A phenylalanine on a loop of acylphosphatase is the landmark of this binding site. In the starting model, a nanobody of 122 residues surrounds it with side chains from its framework and all three binding loops, CDR1, CDR2 and CDR3. Every structure and effect described here is computed, not measured.

The target sequence: MSDDERATSDDGRVRAHVHVTGRVQGVFYRASTRDAARERGVDGWVRNLDDGRVEAVFEGPGDAVEAMVEWCETGSPAASVEGVDVASEAPEGITGFEIRR

The starting nanobody: QVQLQESGGGLVQAGGSLRLSCAASGRTSSINQMGWFRQAPGKEREFVAAVLWSDGQTYNADSVKGRFTISRDNAKNTVSLQMNSLKPEDTAVYYCAADAEEESSGNPEDYWGQGTQVTVSS

Computed backbone of the complex, before any changes:
């Protein structure tokens, strides 16, 4: 057995803070993000920013959060994603996934 | 700002067809896209199809490609979903959705109908 040297506040639970650039508003991106996150058991939220980007937070098991970040690169069927900026944050214990204003 | 009313749901046997319609009213000049989502009992909602207002391009979920066709009625701010070769797995509440600019903020917002039941029996 080998233990991982990763230091986390909750082994296996991570939080990603994401900003998505491109044609990502007006294409059901937020609704599709919520559906995808709930299907994968990921908590957090998604919202439109005034500058045209989409902002999201994903919190949950590390592999599920990674899958959501990868999902953001494609997004909803009508979206044209140009970039996804990802930052790691300490988990905050958020539950459920919601669309925010 | 935008109100959506679905129609055309019902009971149909497997292999049959249904046509759903969704009429938009209110501030319809601000609509950018309309489409359909569905939710089966005990499952998460999923995207079905959409049509973009600017160029008429359509998008379908893989699960319905070749069987469902979304179209826009040019004169009436109405979208329709023609559903052919229906399967029991298509049983769900179908929700019309519109992306439109909210008047107070100008930001894109999603608007939803109340849903229409489609039941496909074998």
């Amino acid at each position: 057995m080998s233990d991982d040297e990763r230091a986390t506040s909750d082994d296996g639970r991570v939080r990603a803070h994401v900003h998505v650039t491109g044609r990502v508003q007006g294409v059901f991106y937020r609704a599709s993000t919520r559906d995808a996150a709930r299907e994968r058991g990921v908590d957090g939220w998604v919202r439109n920013l005034d500058d045209g980007r989409v902002e999201a937070v994903f919190e949950g098991p590390g592999d599920a959060v990674e899958a959501m970040v990868e999902w953001c690169e494609t997004g909803s069927p009508a979206a044209s994603v140009e970039g996804v900026d990802v930052a790691s944050e300490a988990p905050e214990g958020i539950t459920g996934f919601e669309i925010r204003r | 700002q935008v109100q959506l009313q679905e129609s055309g749901g019902g009971l149909v046997q497997a292999g049959g067809s249904l046509r759903l319609s969704c009429a938009a009213s209110g501030r319809t000049s601000s609509i950018n896209q309309m489409g359909w989502f569905r939710q089966a009992p005990g499952k998460e909602r999923e995207f079905v199809a959409a049509v973009l207002w600017s160029d008429g391009q359509t998008y379908n979920a893989d699960s319905v490609k070749g069987r469902f066709t979304i179209s826009r009625d040019n004169a009436k701010n109405t979208v329709s979903l023609q559903m052919n070769s229906l399967k029991p797995e298509d049983t769900a509440v179908y929700y019309c959705a519109a992306d439109a600019e909210e008047e107070s903020s100008g930001n894109p917002e999603d608007y939803w109908g109340q849903g229409t039941q489609v039941t496909v029996s074998s």

Numbering runs sequentially along each chain and follows no antibody scheme. The landmark is the target's Phe28, in a loop running from Gln25. A helix follows, carrying Arg30 and Ala31, and a separate loop presents Pro77 and Ala78. Each variant makes a swap in the binder and is compared with the best design so far, initially the starting nanobody.

The first change is Glu109Asp, and its predicted effect is a looser hold on the target. This CDR3 glutamate forms a salt bridge with the target's Arg30. The shorter aspartate keeps the bridge, and the binder's Asp99 gains a hydrogen bond to the backbone of the target's Gly26, so the contacts do not explain the decline.

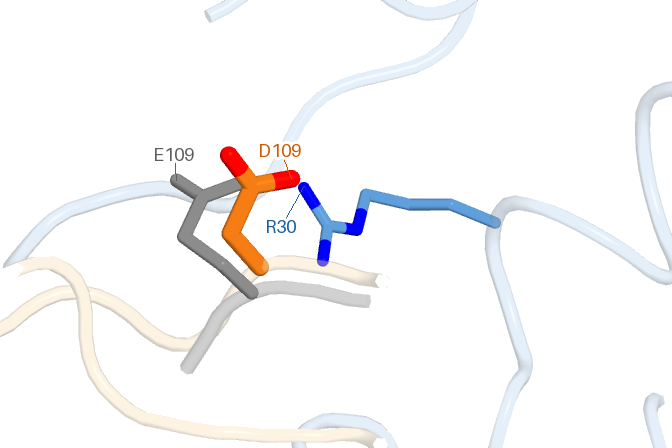
Glu109Asp beside Arg30, with the old side chain in gray, the new one in orange and the target in blue. Only one of the repeated predictions is pictured each time, with dashes for its possible hydrogen bonds; a bond that most other predictions lack is treated as absent in the text.

With Pro108Asp, predicted affinity falls. The backbone at this CDR3 position hydrogen-bonds to the target's Arg30 and Asn48, but with aspartate the binder cannot be placed reliably. Trading a rigid ring for a small, charged side chain may unsettle the loop.

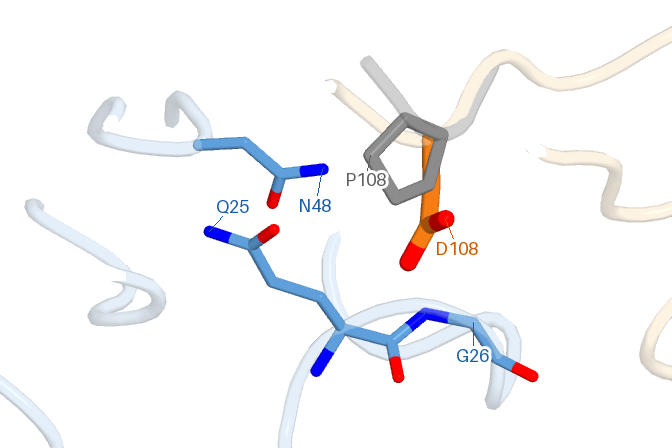
Pro108Asp with the target's Gln25, Gly26 and Asn48.

Swap in Gly35Ser and the nanobody is expected to be a much weaker binder. This CDR1 glycine only grazes the target's Phe28, and the serine variant has no dependable modelled position. Glycine's lack of a side chain probably leaves room that the ring needs.

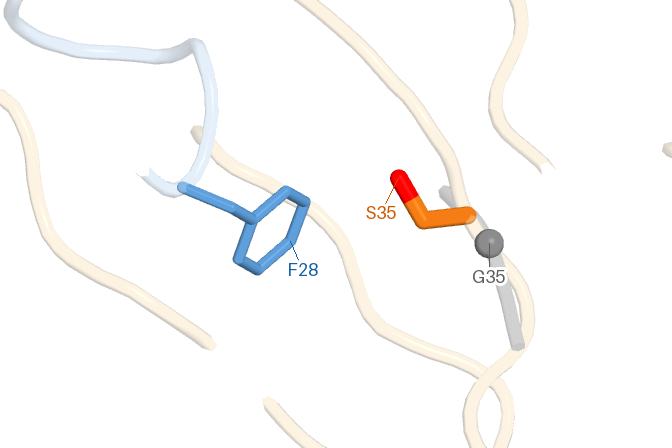
Gly35Ser next to the target's Phe28.

In the Glu101Arg variant, the modelled interaction is weakened. The binder's Glu101, in CDR3, has no consistent contact with the target, and the arginine leaves the docking uncertain. No lost contact accounts for this, though a new positive charge may be unwelcome at an arginine-rich site.

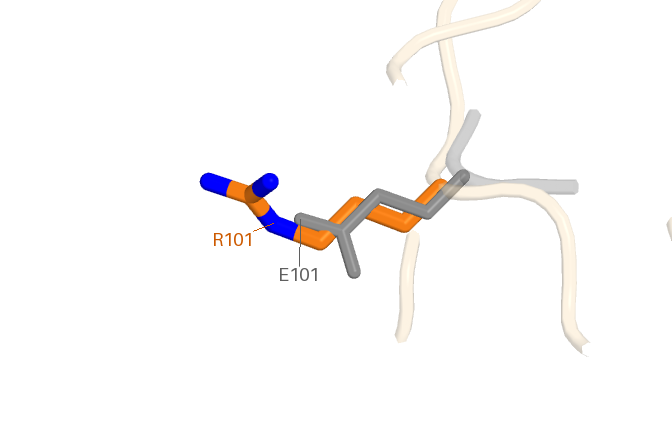
Glu101Arg, with no target residue near enough to be drawn.

Taken alone, Asp110Pro is predicted to bind less tightly than the best design so far. The CDR3 aspartate rests against the target's Phe28 and pairs with Arg30, whereas the proline variant yields no trustworthy arrangement. Proline cannot form a salt bridge and restricts the backbone, and either could matter.

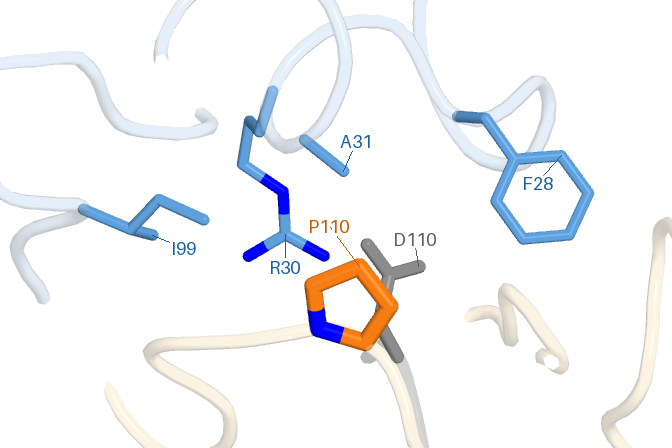
Asp110Pro among the target's Phe28, Arg30, Ala31 and Ile99.

The computed verdict on Tyr59Lys is strongly affinity-reducing. This CDR2 tyrosine lies against the target's Pro77 and Ala78, and with lysine the complex is poorly defined. Aromatic faces stack well on proline, and a flexible, charged chain is presumably a poor substitute.

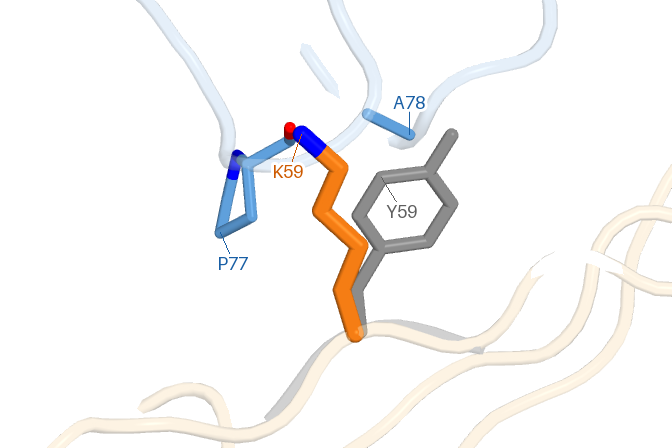
Tyr59Lys, laid onto the earlier design's pose, with the target's Pro77 and Ala78.

The next change, Ala97Ser, loosens the predicted hold. The methyl group of this CDR3 alanine touches the target's Phe28, while the serine variant settles into no clear binding mode. A hydroxyl is probably costly to bury beside a nonpolar ring.

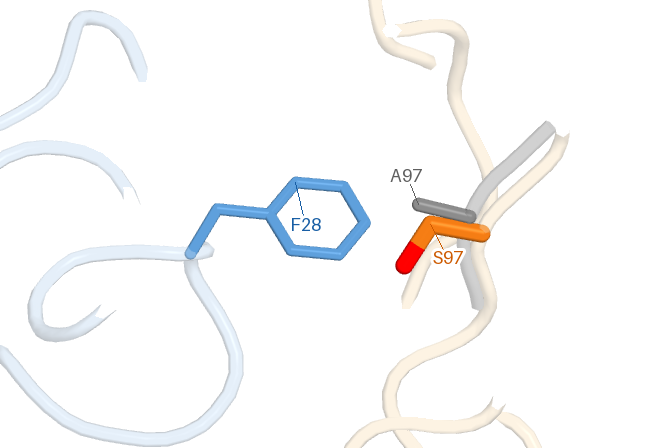
Ala97Ser beside the target's Phe28.

When the binder is modified by Tyr59Ile, its computed affinity falls, though less than with lysine. The tyrosine's fit against the target's Pro77 and Ala78 again gives way to an uncertain placement. Isoleucine is nonpolar but branched, suggesting that hydrophobicity alone is not enough here.

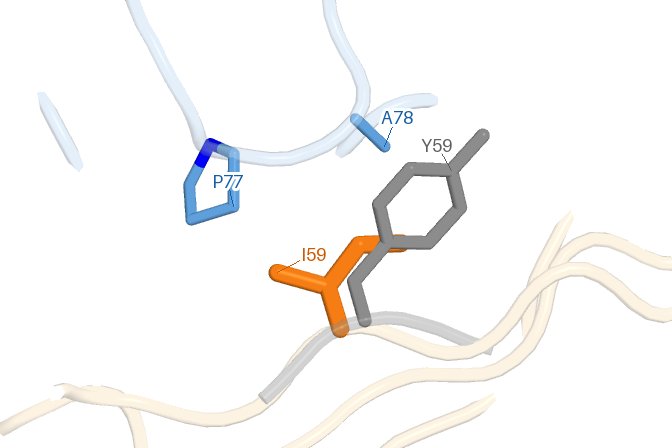
Tyr59Ile facing the target's Pro77 and Ala78.

Swap in Tyr59Phe and the nanobody is predicted to bind about as well as the best design so far. Phenylalanine covers the target's Pro77 and Ala78 as tyrosine does, so the hydroxyl appears dispensable.

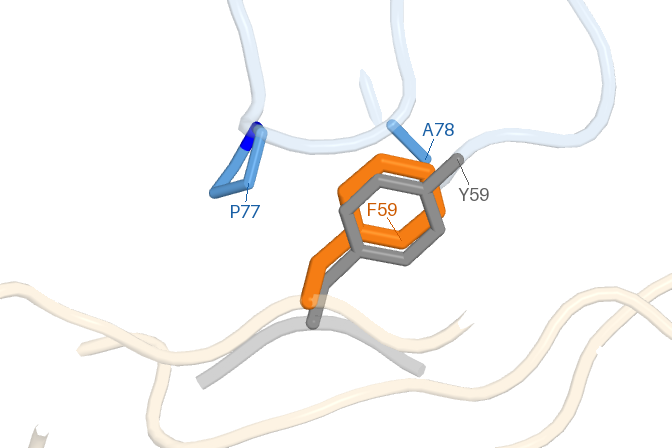
Tyr59Phe with the target's Pro77 and Ala78.

In the Tyr59Trp variant, the predicted interaction is roughly preserved. Tryptophan meets the same target residues and adds a hydrogen bond to the backbone of Pro77, without evident benefit. The series points to a flat aromatic face as the requirement. No swap has yet been carried forward.

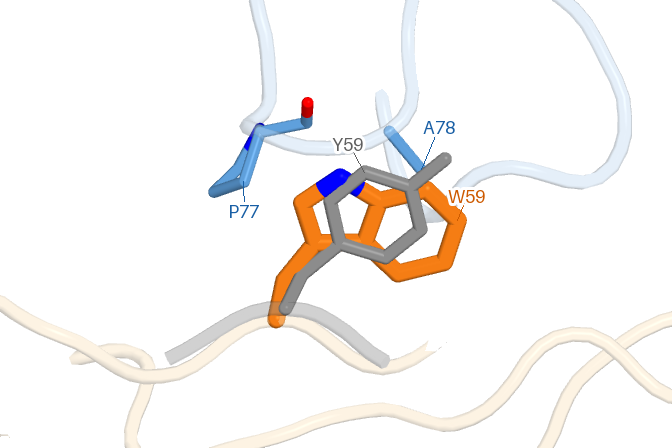
Tyr59Trp alongside the target's Pro77 and Ala78.

On its own, Asp99Leu is expected to bind far less tightly. The binder's Asp99, in CDR3, sits against the target's Gly26, and with leucine the model gives no reliable complex. The loop's backbone offers polar groups that a carboxylate can satisfy and a hydrocarbon cannot, which may explain the loss.

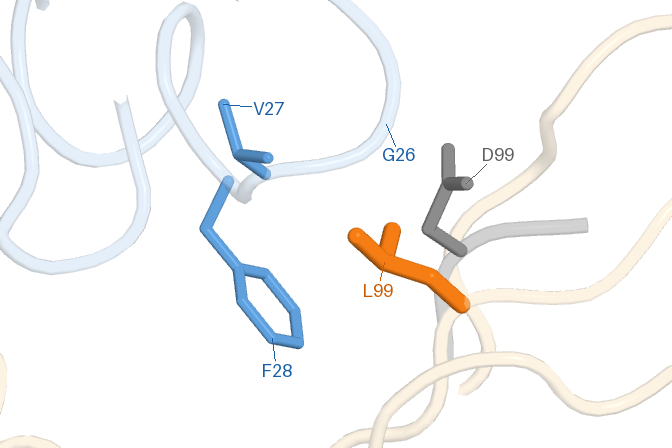
Asp99Leu near the target's Gly26, Val27 and Phe28.

Gln33Tyr is computed to be strongly affinity-reducing. This CDR1 glutamine nestles against the target's Val27 and Phe28, but the tyrosine variant cannot be positioned with confidence. The space is plausibly too tight for a large, rigid ring.

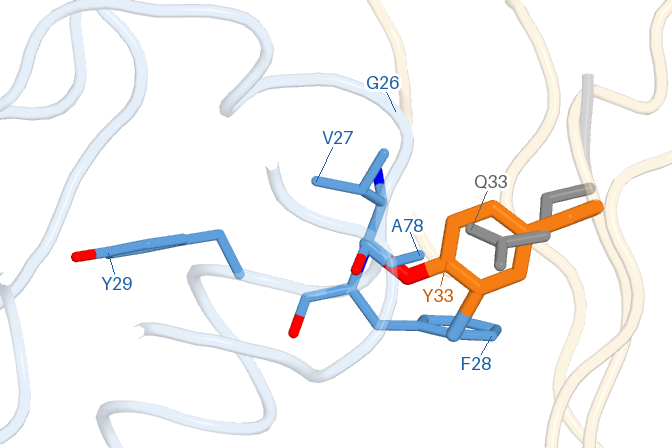
Gln33Tyr with the target's Gly26, Val27, Phe28, Tyr29 and Ala78.

The change Pro108Trp leaves the predicted hold neither tighter nor looser. Tryptophan lies along the target's Gln25 and Gly26 and hydrogen-bonds to Gln25, while its backbone keeps the bond to Arg30 but loses the one to Asn48. In the binder's CDR1, Asn32 now touches Gly26 and bonds to its backbone, and Gln33 bonds to the backbone of Phe28. However, the binder's Glu109 loses its bridge to Arg30, and Asp110 leaves Phe28. Gains and losses seem to cancel, and proline stays.

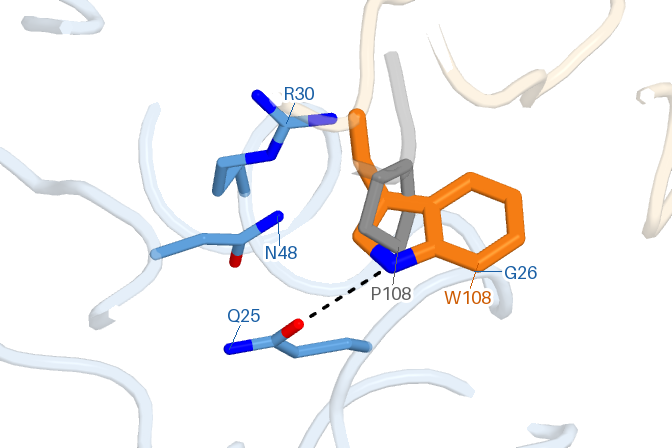
Pro108Trp among the target's Gln25, Gly26, Arg30 and Asn48.

With Pro108Tyr, predicted affinity rises sharply. Tyrosine also covers the target's Gln25 and Gly26, again with the binder's Asn32 engaging Gly26 and Asp110 leaving Phe28. Unlike tryptophan, it preserves the backbone bond to Asn48 as well as Arg30, and Glu109 keeps its bridge. The binder's Asp99 also gains a hydrogen bond to the backbone of Phe28. Tyrosine seems to supply surface that proline and aspartate lack, with less disturbance than tryptophan. This variant becomes the best design so far.

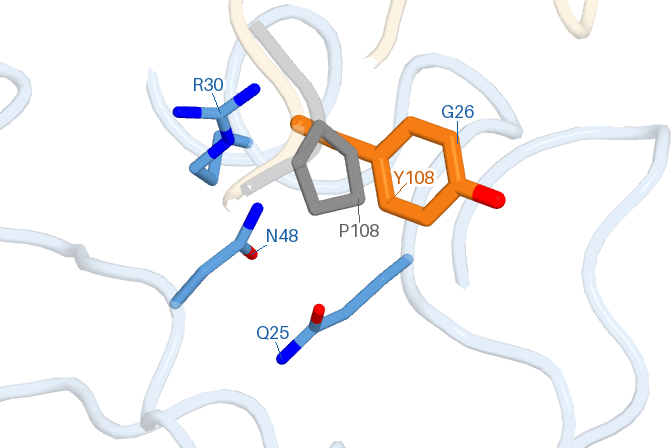
Pro108Tyr among the target's Gln25, Gly26, Arg30 and Asn48.

Swap Asp110Glu into that design and it becomes a stronger binder in the prediction. Glutamate retains the salt bridge to the target's Arg30, now also rests against Arg30 and Ala31, and hydrogen-bonds to the backbone of Ala31. Its extra methylene probably gives the reach needed, while keeping the charge that proline removed. The binder's Tyr108 loses its bond to Asn48 and Glu109 its bridge to Arg30, so neither link appears essential. The swap is carried forward.

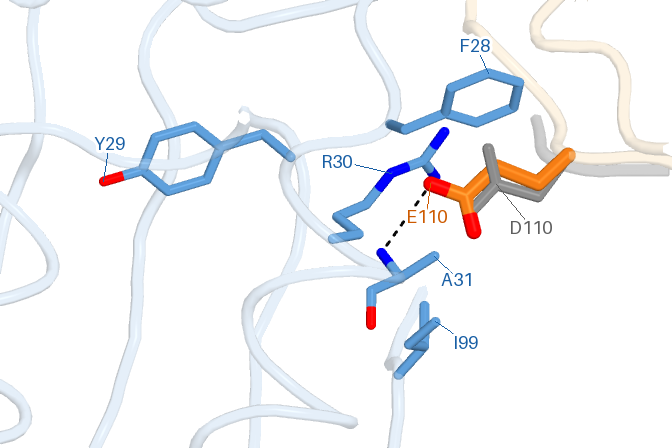
Asp110Glu with the target's Phe28, Tyr29, Arg30, Ala31 and Ile99.

In the Gln33Ile variant, built on Pro108Tyr+Asp110Glu, the modelled interaction is strengthened. Isoleucine touches the target's Val27 and Phe28 just as glutamine does, and the binder's Asn32 no longer rests against Gly26. With no new partners, the likely explanation is chemical: a compact hydrocarbon suits these nonpolar neighbours better than an amide does, without tyrosine's bulk. This swap is kept too.

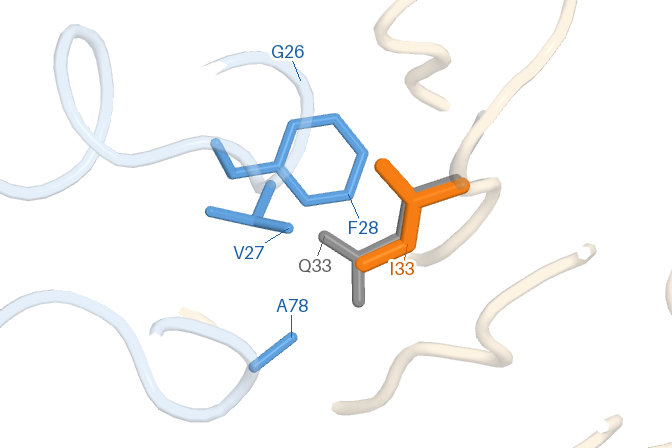
Gln33Ile near the target's Gly26, Val27, Phe28 and Ala78.

Added to this design, Tyr59Phe is predicted to bind about as tightly as the best design so far. The ring still meets the target's Pro77 and Ala78, although the binder's Ala50 loses touch with Phe28. As before, the hydroxyl seems to matter little, and tyrosine is retained.

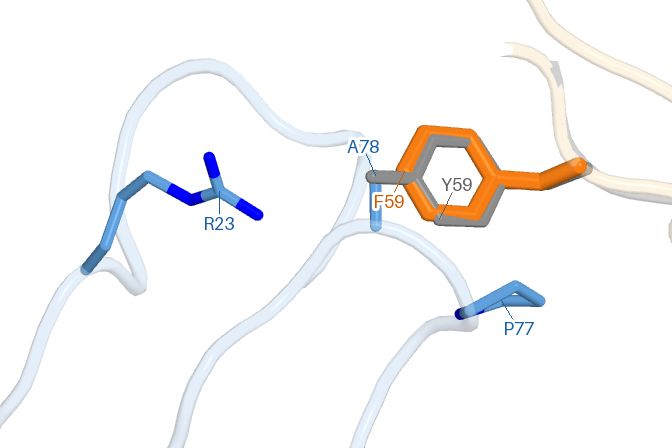
Tyr59Phe with the target's Arg23, Pro77 and Ala78.

The best design overall is Gln33Ile+Pro108Tyr+Asp110Glu. It is predicted to bind far better than the starting nanobody, with a confidently modelled interface.

Its sequence: QVQLQESGGGLVQAGGSLRLSCAASGRTSSINIMGWFRQAPGKEREFVAAVLWSDGQTYNADSVKGRFTISRDNAKNTVSLQMNSLKPEDTAVYYCAADAEEESSGNYEEYWGQGTQVTVSS

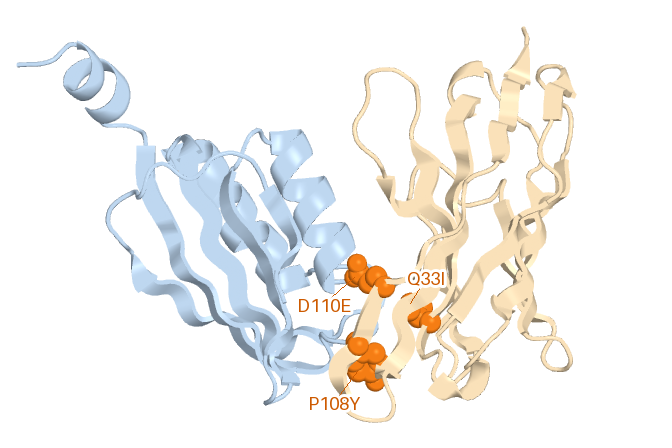
The final complex, with the target in pale blue, the binder in pale orange and the side chains that differ from the start as orange spheres.

For this target, the predictions favor a close, largely nonpolar enclosure for Phe28, formed by the binder's Ile33, Phe37, Ala50 and Ala97, with glycine kept at position 35. Along the target's loop, they favor tyrosine at binder position 108 against Gln25 and Gly26. They also favor keeping the binder's Asp99, which in the final model bonds to the backbone of Val27 and Phe28 and pairs with Arg30. Glutamate is preferred at position 110, where it engages both Arg30 and Ala31. The target's Pro77 and Ala78 call for an aromatic ring at binder position 59, with tyrosine, phenylalanine and tryptophan about equal.

Further out, the final model pairs the binder's Glu109 with the target's Arg101, Glu44 with Arg38, and Arg45 with Asp35, although no variant probes these particular bridges. The predictions argue against serine or extra bulk beside Phe28, non-aromatic side chains facing Pro77, a small charged residue at binder position 108, and shortening Glu109. They also disfavor removing or reversing the negative charges at binder positions 99, 101 and 110.